Q: What are the two sequences?

A: The target is enoyl-CoA hydratase from Paracoccus, possibly just one domain: MNRTRAGLMIAVLILAACRFPTDPDHTAQSVEGGTLKVGALTPLETTDRTAVERIAAAFDADLRIIENDPHRLFAMLEEGSVQIVAGNIPEDTPFKSSVALTDPIGDLRLSGETKQRVLAVKQGENAFLIRVNRALARSAHE

The starting binder is an antibody Fv: VH: QVQLVQSGAEVKKPGASVKVSCKASGYTFTDYSTSWVRQAPGQGLEWMGVIIAGHTPKYAQKLQGRVTMTTDTSTSTAYMELRSLRSDDTAVYYCARLEILKMDVWGQGTTVTVSS VL: DIQMTQSPSSLSASVGDRVTITCRASEDVYNWLSWYQQKPGKAPKLLIYAANYLGTGVPSRFSGSGSGTDFTLTISSLQPEDFATYYCQQFVDLYTFGQGTKLEIK

The two are predicted to dock like this:
């Protein structure tokens, strides 16, 4: 094995490794053409339901709504059993340190204040989040 | 048909431990969290913690270090163990199934009496 | 911890009265709040979840309202079987209960 060629191969591999971060769970790939499972913290209001329906359509995926308590739904999000958690989540949610939040999908009135309504996805699934936000942005002209 | 059945009443000395069981039937146990709630005589409800199979439980801050919640999925049973019992741990202990922002199915309660 | 404070701590009312019970959270709990009824010697029973959704089999005289920090349980026409203690519970963190409101029928 030539030492010079080995040095060039190591340098090329290092550069390639730094270029394209991948989602640890490959969520976008697993949802594409399959099932989008959404954990619902509350019975979904129209704004939340419309948003998750549009995301499912953008992935050519069947939508499945799973209703459960926050502790169970957060555990399911972490393990990949659901890909999105929805249900009247404000942008300043107490869960924001534990999840990645989508761009706003509409308004949410709480305590006499209007807040931005968001969805939650698993942290580190950045390609999935980008695809989700793209689907939501195209719907914003309605 | 959805049911939670708890173990029977217990009388304990201070410093002892108690382990209460909660057997689920009529639903897929691993699809739901189980929460524990206690009520001292003449007092309100006190949330103790929550457990789901395969995940670390969350406990009320007051009880951290003294309580252990576990599950046995082969028997669809949740357990709550409270250690280093004190007289103010005398209460009725309930398990409940958690669903969307609610505890919709409750066990019958287990009376634990701690007396010297 | 999120503290849940109920008002009043007790009240007496007559059959047919409209009764309101309030619950105040120490911080924003959105609509992640439930109401329970408990009779002496019995486990609690769910009445309302997600602030205003009626539990299965719960009579329509019960209703919930509010969001954020202030919530109300209403019984539109009190019945003899509504003698009980009522609790609110938040689901944001560590799922604390209110201290309870005891309702006595005159």

Q: Where does it sit?

A: Structures and outcomes here are all model predictions, not experimental results. Numbering is sequential along each chain; H: and L: mark the antibody's heavy and light chains, and unprefixed residues are the target's.

The heavy chain meets Asn68, Asp69 and the helix bearing His71, Arg72 and Ala75. The light chain covers loop residues Pro43, Pro90, Pro94 and Phe95, and both reach Leu41 and Pro70. Each variant is built on the best design so far, the incumbent, and compared with it.

Q: Does L:N31S tighten or loosen the modelled complex?

A: It loosens it. L:Asn31 in CDR-L1 only grazes Thr42 and Asn88, yet with serine the antibody cannot be placed reliably. Such faint contacts don't explain the loss.

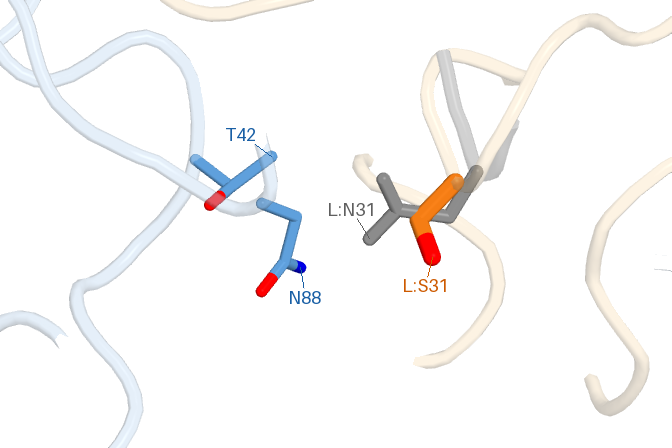
L:N31S near Thr42 and Asn88, with the old side chain gray, the new one orange and target residues blue. In every panel, a dashed line is a polar contact in that particular model; some don't hold up in repeat predictions, and the text doesn't count them.

Q: Tighter or looser predicted binding after H:Y32F?

A: Neither, really. H:Tyr32 in CDR-H1 brushes Asn68 and Arg72, and phenylalanine still brushes Asn68. The hydroxyl seems dispensable, but the incumbent stays.

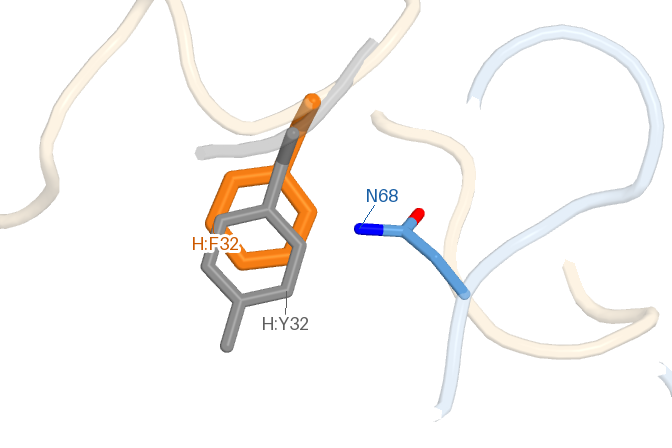
H:Y32F beside Asn68.

Q: Is H:Y32W an upgrade?

A: No, it's a predicted downgrade. Tyrosine's light touch gives way to an uncertain binding arrangement. Since phenylalanine is tolerated, the larger indole may be too bulky.

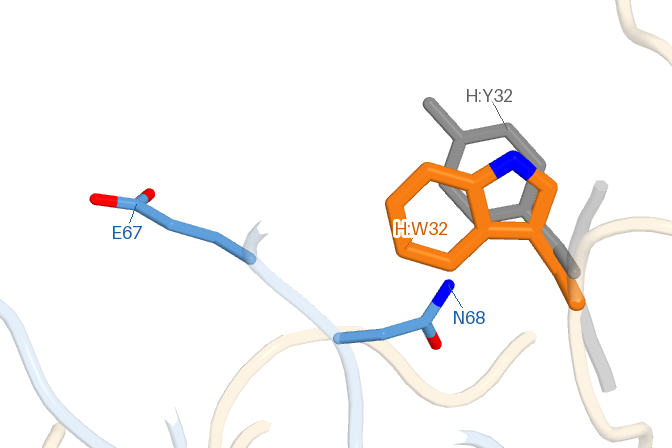
H:Y32W beside Glu67 and Asn68.

Q: Give me a call on L:Y95D: keep, cut or indifferent?

A: Keep; predicted binding improves greatly. L:Tyr95 in CDR-L3 hydrogen-bonds to the backbone of His71, whereas aspartate both hydrogen-bonds to that histidine and nestles against it. H:Lys58 also gains a hydrogen bond to His71, and L:Trp32 reaches Pro70. A short carboxylate plausibly suits the imidazole and lets its neighbors settle closer. This becomes the incumbent.

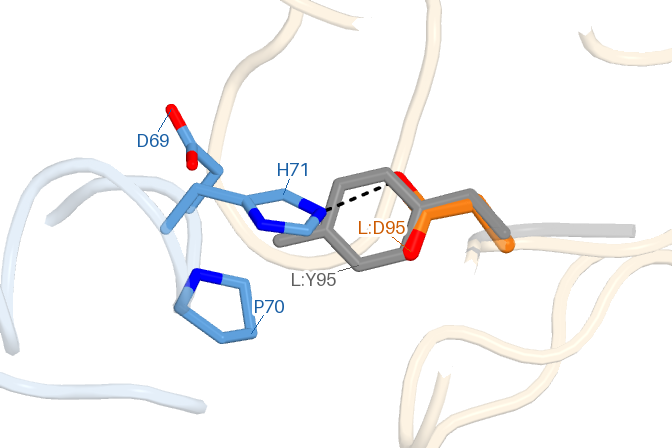
L:Y95D with Asp69, Pro70 and His71.

Q: What does L:Y53V do to the computed complex?

A: It loosens it. L:Tyr53 in CDR-L2 rests against Pro43, while valine makes no lasting target contact. Aromatic rings stack well on proline, and valine is probably too short to substitute.

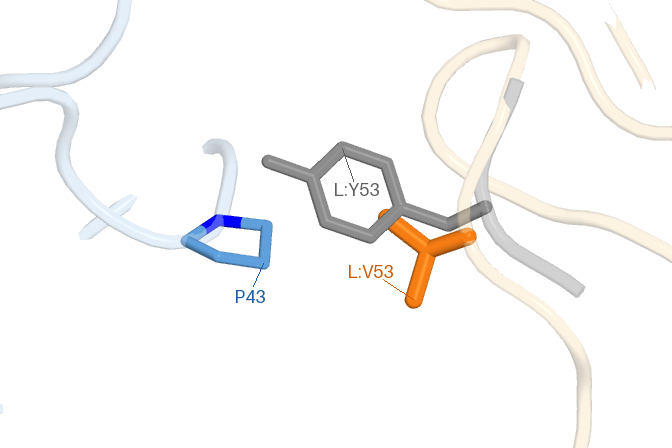
L:Y53V near Pro43.

Q: Tighter or looser with H:I100L/L101R?

A: Much looser, the model predicts, with no dependable placement. In the incumbent, these CDR-H3 residues together cover Leu41, Thr42, Pro43, Glu67, Asn68 and Pro70. Burying arginine near Leu41 and Pro70 could be costly, but the change in branching at H:100 may matter too.

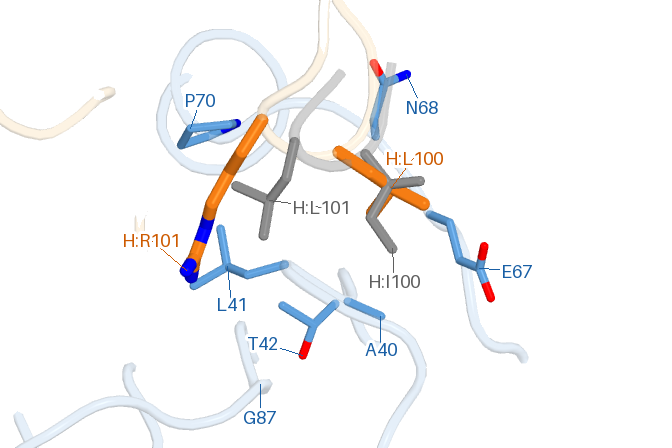
H:I100L/L101R among Leu41, Thr42, Glu67, Asn68 and Pro70.

Q: Does H:H55V improve on the incumbent?

A: No, it's a computed downgrade. H:His55 in CDR-H2 hydrogen-bonds to Glu79; valine's side chain cannot, and leans on Ala75 instead. The backbone bond from H:Asp31 to Arg72 also disappears. A small nonpolar contact apparently fails to repay those losses.

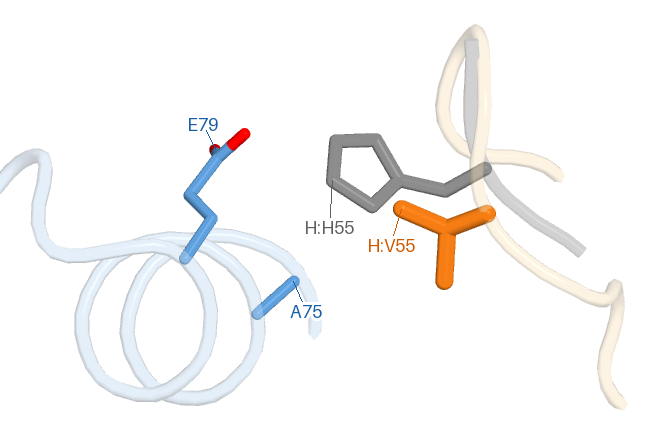
H:H55V beside Ala75 and Glu79.

Q: Keep or cut L:F91M?

A: Cut; modelled binding worsens. At this CDR-L3 position, phenylalanine and methionine both just skim Pro70, so the contacts don't explain it. The rigid ring might help support the loop.

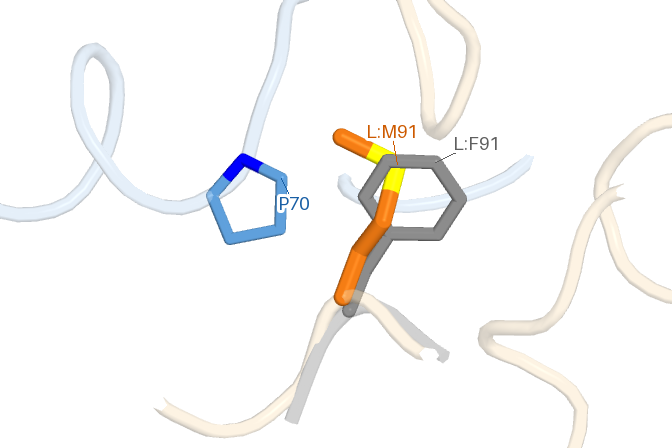
L:F91M near Pro70.

Q: Does H:T30W tighten or loosen the prediction?

A: Neither; it is about unchanged. This CDR-H1 position hydrogen-bonds to Arg72 through a backbone contact that survives the substitution, which may explain the tolerance. Elsewhere, L:Asn31 loses a hydrogen bond to Asn88. Threonine stays.

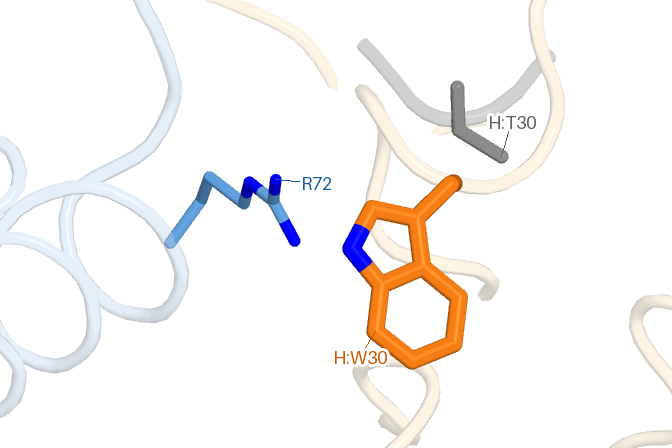
H:T30W beside Arg72.

Q: Tighter or looser after H:L98P together with L:W32L?

A: Tighter in the model, and both carry forward. Proline in CDR-H3 retains leucine's contact with Asp69. In CDR-L1, L:Leu32 keeps Phe95 but gives up tryptophan's contacts with Leu41 and Pro70.

Around them, H:Tyr32 settles against Asn68, L:Asn31 meets Leu110, and L:Tyr30 hydrogen-bonds to the Asp92 backbone. The bonds from H:Lys58 to His71 and L:Asn31 to Asn88 are lost. Proline may stiffen its loop, or leucine may ease crowding; neither can be credited alone.

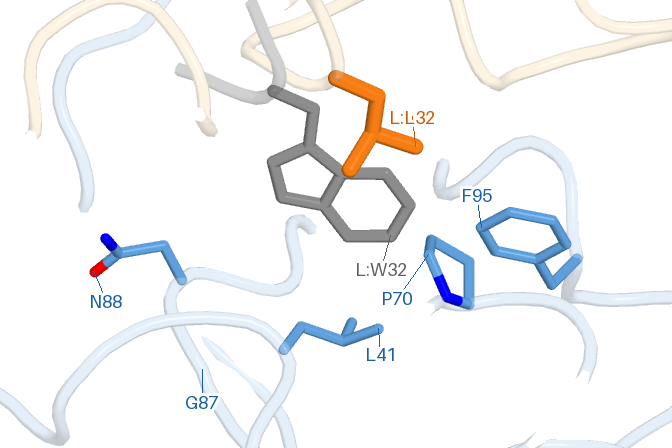
L:W32L, one of the paired substitutions, with Leu41, Pro70, Asn88 and Phe95.

Q: Is H:I52V with L:V92N an upgrade?

A: No, predicted binding declines. Valine in CDR-H2 keeps isoleucine's contacts with His71 and Arg72 and adds Ala75, while asparagine in CDR-L3 still meets Pro94. Elsewhere, contacts with Glu78 and Thr42 appear, but those with Glu67, Leu110 and Phe95 drop away. A polar amide may suit Pro94 poorly, though either substitution could be responsible.

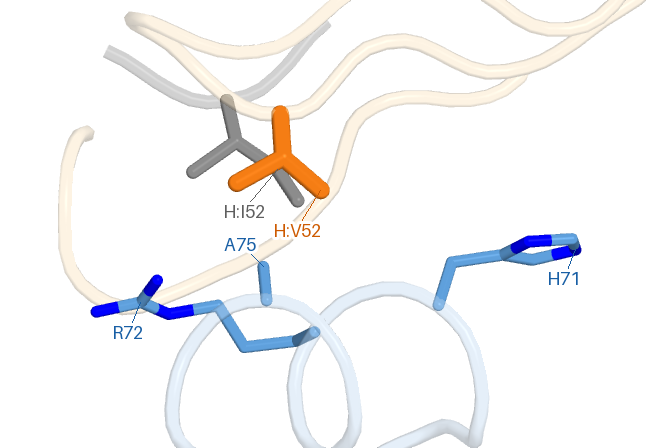
H:I52V, one of the pair, against His71, Arg72 and Ala75.

Q: What's the call on L:Y53G?

A: Cut; computed binding worsens. In this incumbent, L:Tyr53 lies against Thr42 and Pro43 and hydrogen-bonds to Glu45. Glycine holds none of these. L:Ala50 picks up Thr42, but contacts with Glu67 and Leu110 vanish elsewhere. As with valine, losing the ring's reach is the likely cost.

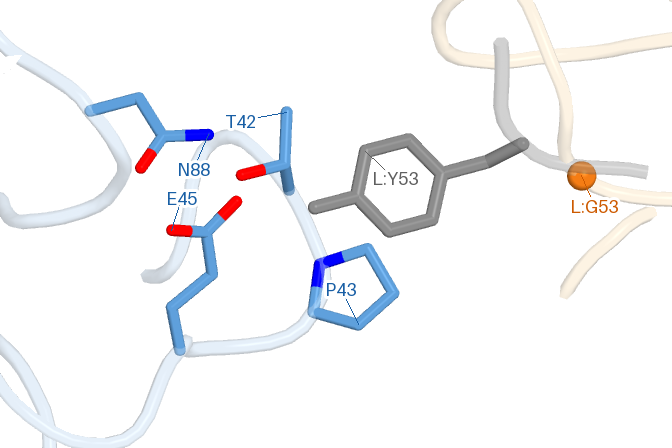
L:Y53G near Thr42, Pro43, Glu45 and Asn88.

Q: Does H:I52R/P98D tighten or loosen the modelled complex?

A: It loosens it greatly, leaving no trustworthy arrangement. H:Ile52 lies against His71 and Arg72, and H:Pro98 against Asp69. The variant would put arginine by Arg72 and aspartate by Asp69, so repulsion is plausible at either site.

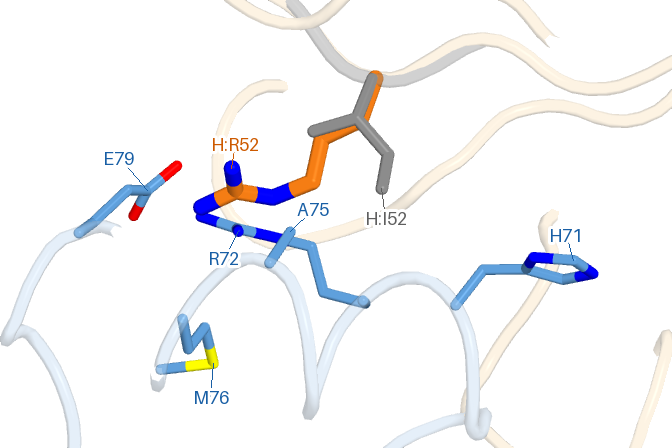
H:I52R, with the variant laid onto the earlier design's pose, near His71, Arg72, Ala75 and Glu79.

Q: Tighter or looser with L:Y53T/D95T?

A: Far looser by prediction, and the placement is uncertain. The variant removes both the ring that meets Thr42, Pro43 and Glu45 and the carboxylate at His71. Earlier variants suggest each matters, but their shares of this loss can't be separated.

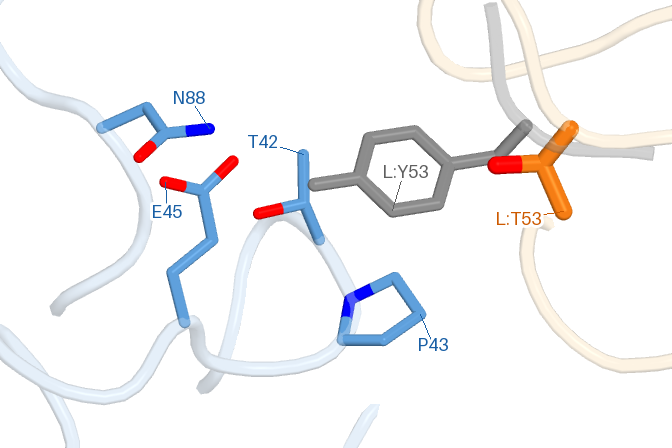
L:Y53T, one of the pair, near Thr42, Pro43, Glu45 and Asn88.

Q: Is L:Y30L an upgrade?

A: Yes, a predicted upgrade, and the new incumbent. L:Tyr30 in CDR-L1 touches Pro90, Asp92, Pro94 and Leu110 and hydrogen-bonds to the Asp92 backbone. Leucine keeps only the prolines. Meanwhile L:Leu32 gains Leu41, L:Val92 gains Phe95 and L:Ala50 gains Thr42, although other contacts with Glu67, Leu110 and Glu45 are lost. The smaller side chain may let the light chain seat more snugly on the nonpolar patch.

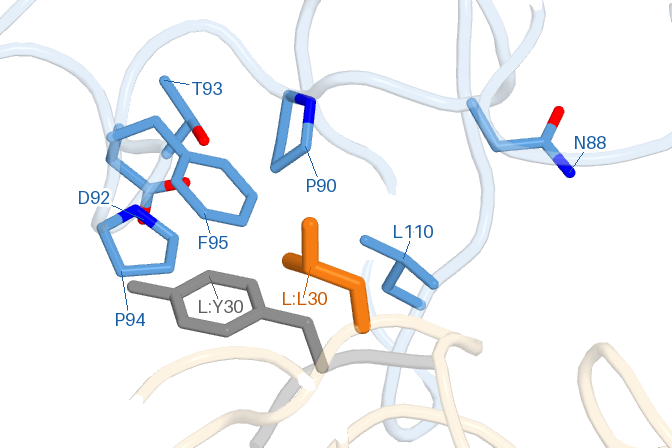
L:Y30L with Pro90, Asp92, Pro94, Phe95 and Leu110.

Q: Keep, cut or indifferent on H:S33T?

A: Indifferent; predicted binding is flat. Both residues hydrogen-bond from CDR-H1 to Asp69, so the shared hydroxyl seems to be what counts. H:Lys58 regains its bond to His71, while H:Leu101 loses touch with Glu67. Serine stays.

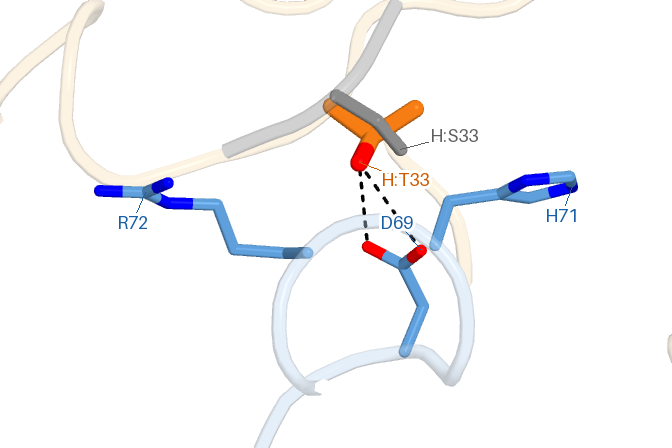
H:S33T with Asp69, His71 and Arg72.

Q: Which design comes out best overall?

A: The one carrying H:L98P and L:Y30L/W32L/Y95D. It is predicted to bind far better than the start, with a confidently modelled interface: VH: QVQLVQSGAEVKKPGASVKVSCKASGYTFTDYSTSWVRQAPGQGLEWMGVIIAGHTPKYAQKLQGRVTMTTDTSTSTAYMELRSLRSDDTAVYYCARPEILKMDVWGQGTTVTVSS VL: DIQMTQSPSSLSASVGDRVTITCRASEDVLNLLSWYQQKPGKAPKLLIYAANYLGTGVPSRFSGSGSGTDFTLTISSLQPEDFATYYCQQFVDLDTFGQGTKLEIK

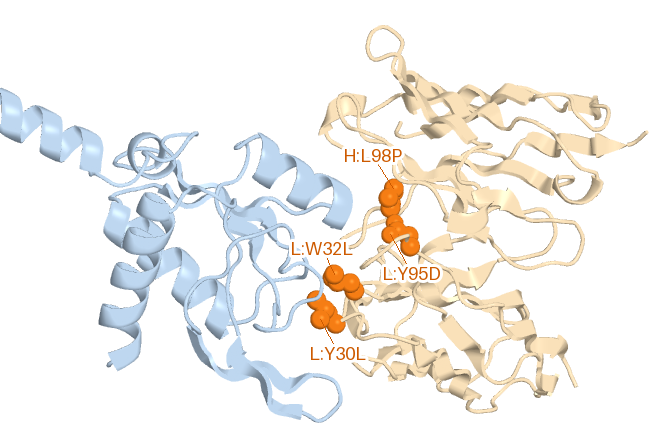
The final complex, with the target pale blue, the binder pale orange and side chains that differ from the start as orange spheres.

Q: What does this target want from a binder?

A: Around His71, the predictions favor a short acidic side chain at L:95, the clearest single gain. Nearby they favor histidine at H:55 for Glu79, a small hydroxyl at H:33 for Asp69, and preserved CDR-H1 backbone bonds to Asn68 and Arg72.

Across Leu41, Pro90, Pro94 and Phe95, they favor moderate-sized nonpolar residues: leucine at L:30, valine retained at L:92, and leucine at L:32, whose benefit appears only alongside proline at H:98. Aromatic rings are still preferred at L:53, over Pro43, and at L:91, by Pro70.

They disfavor shrinking L:53, serine at L:31 and tryptophan at H:32. With less certainty, since the evidence comes from paired substitutions, they favor keeping H:52, H:98, H:100 and H:101 nonpolar, and especially avoiding like charges beside Arg72 and Asp69.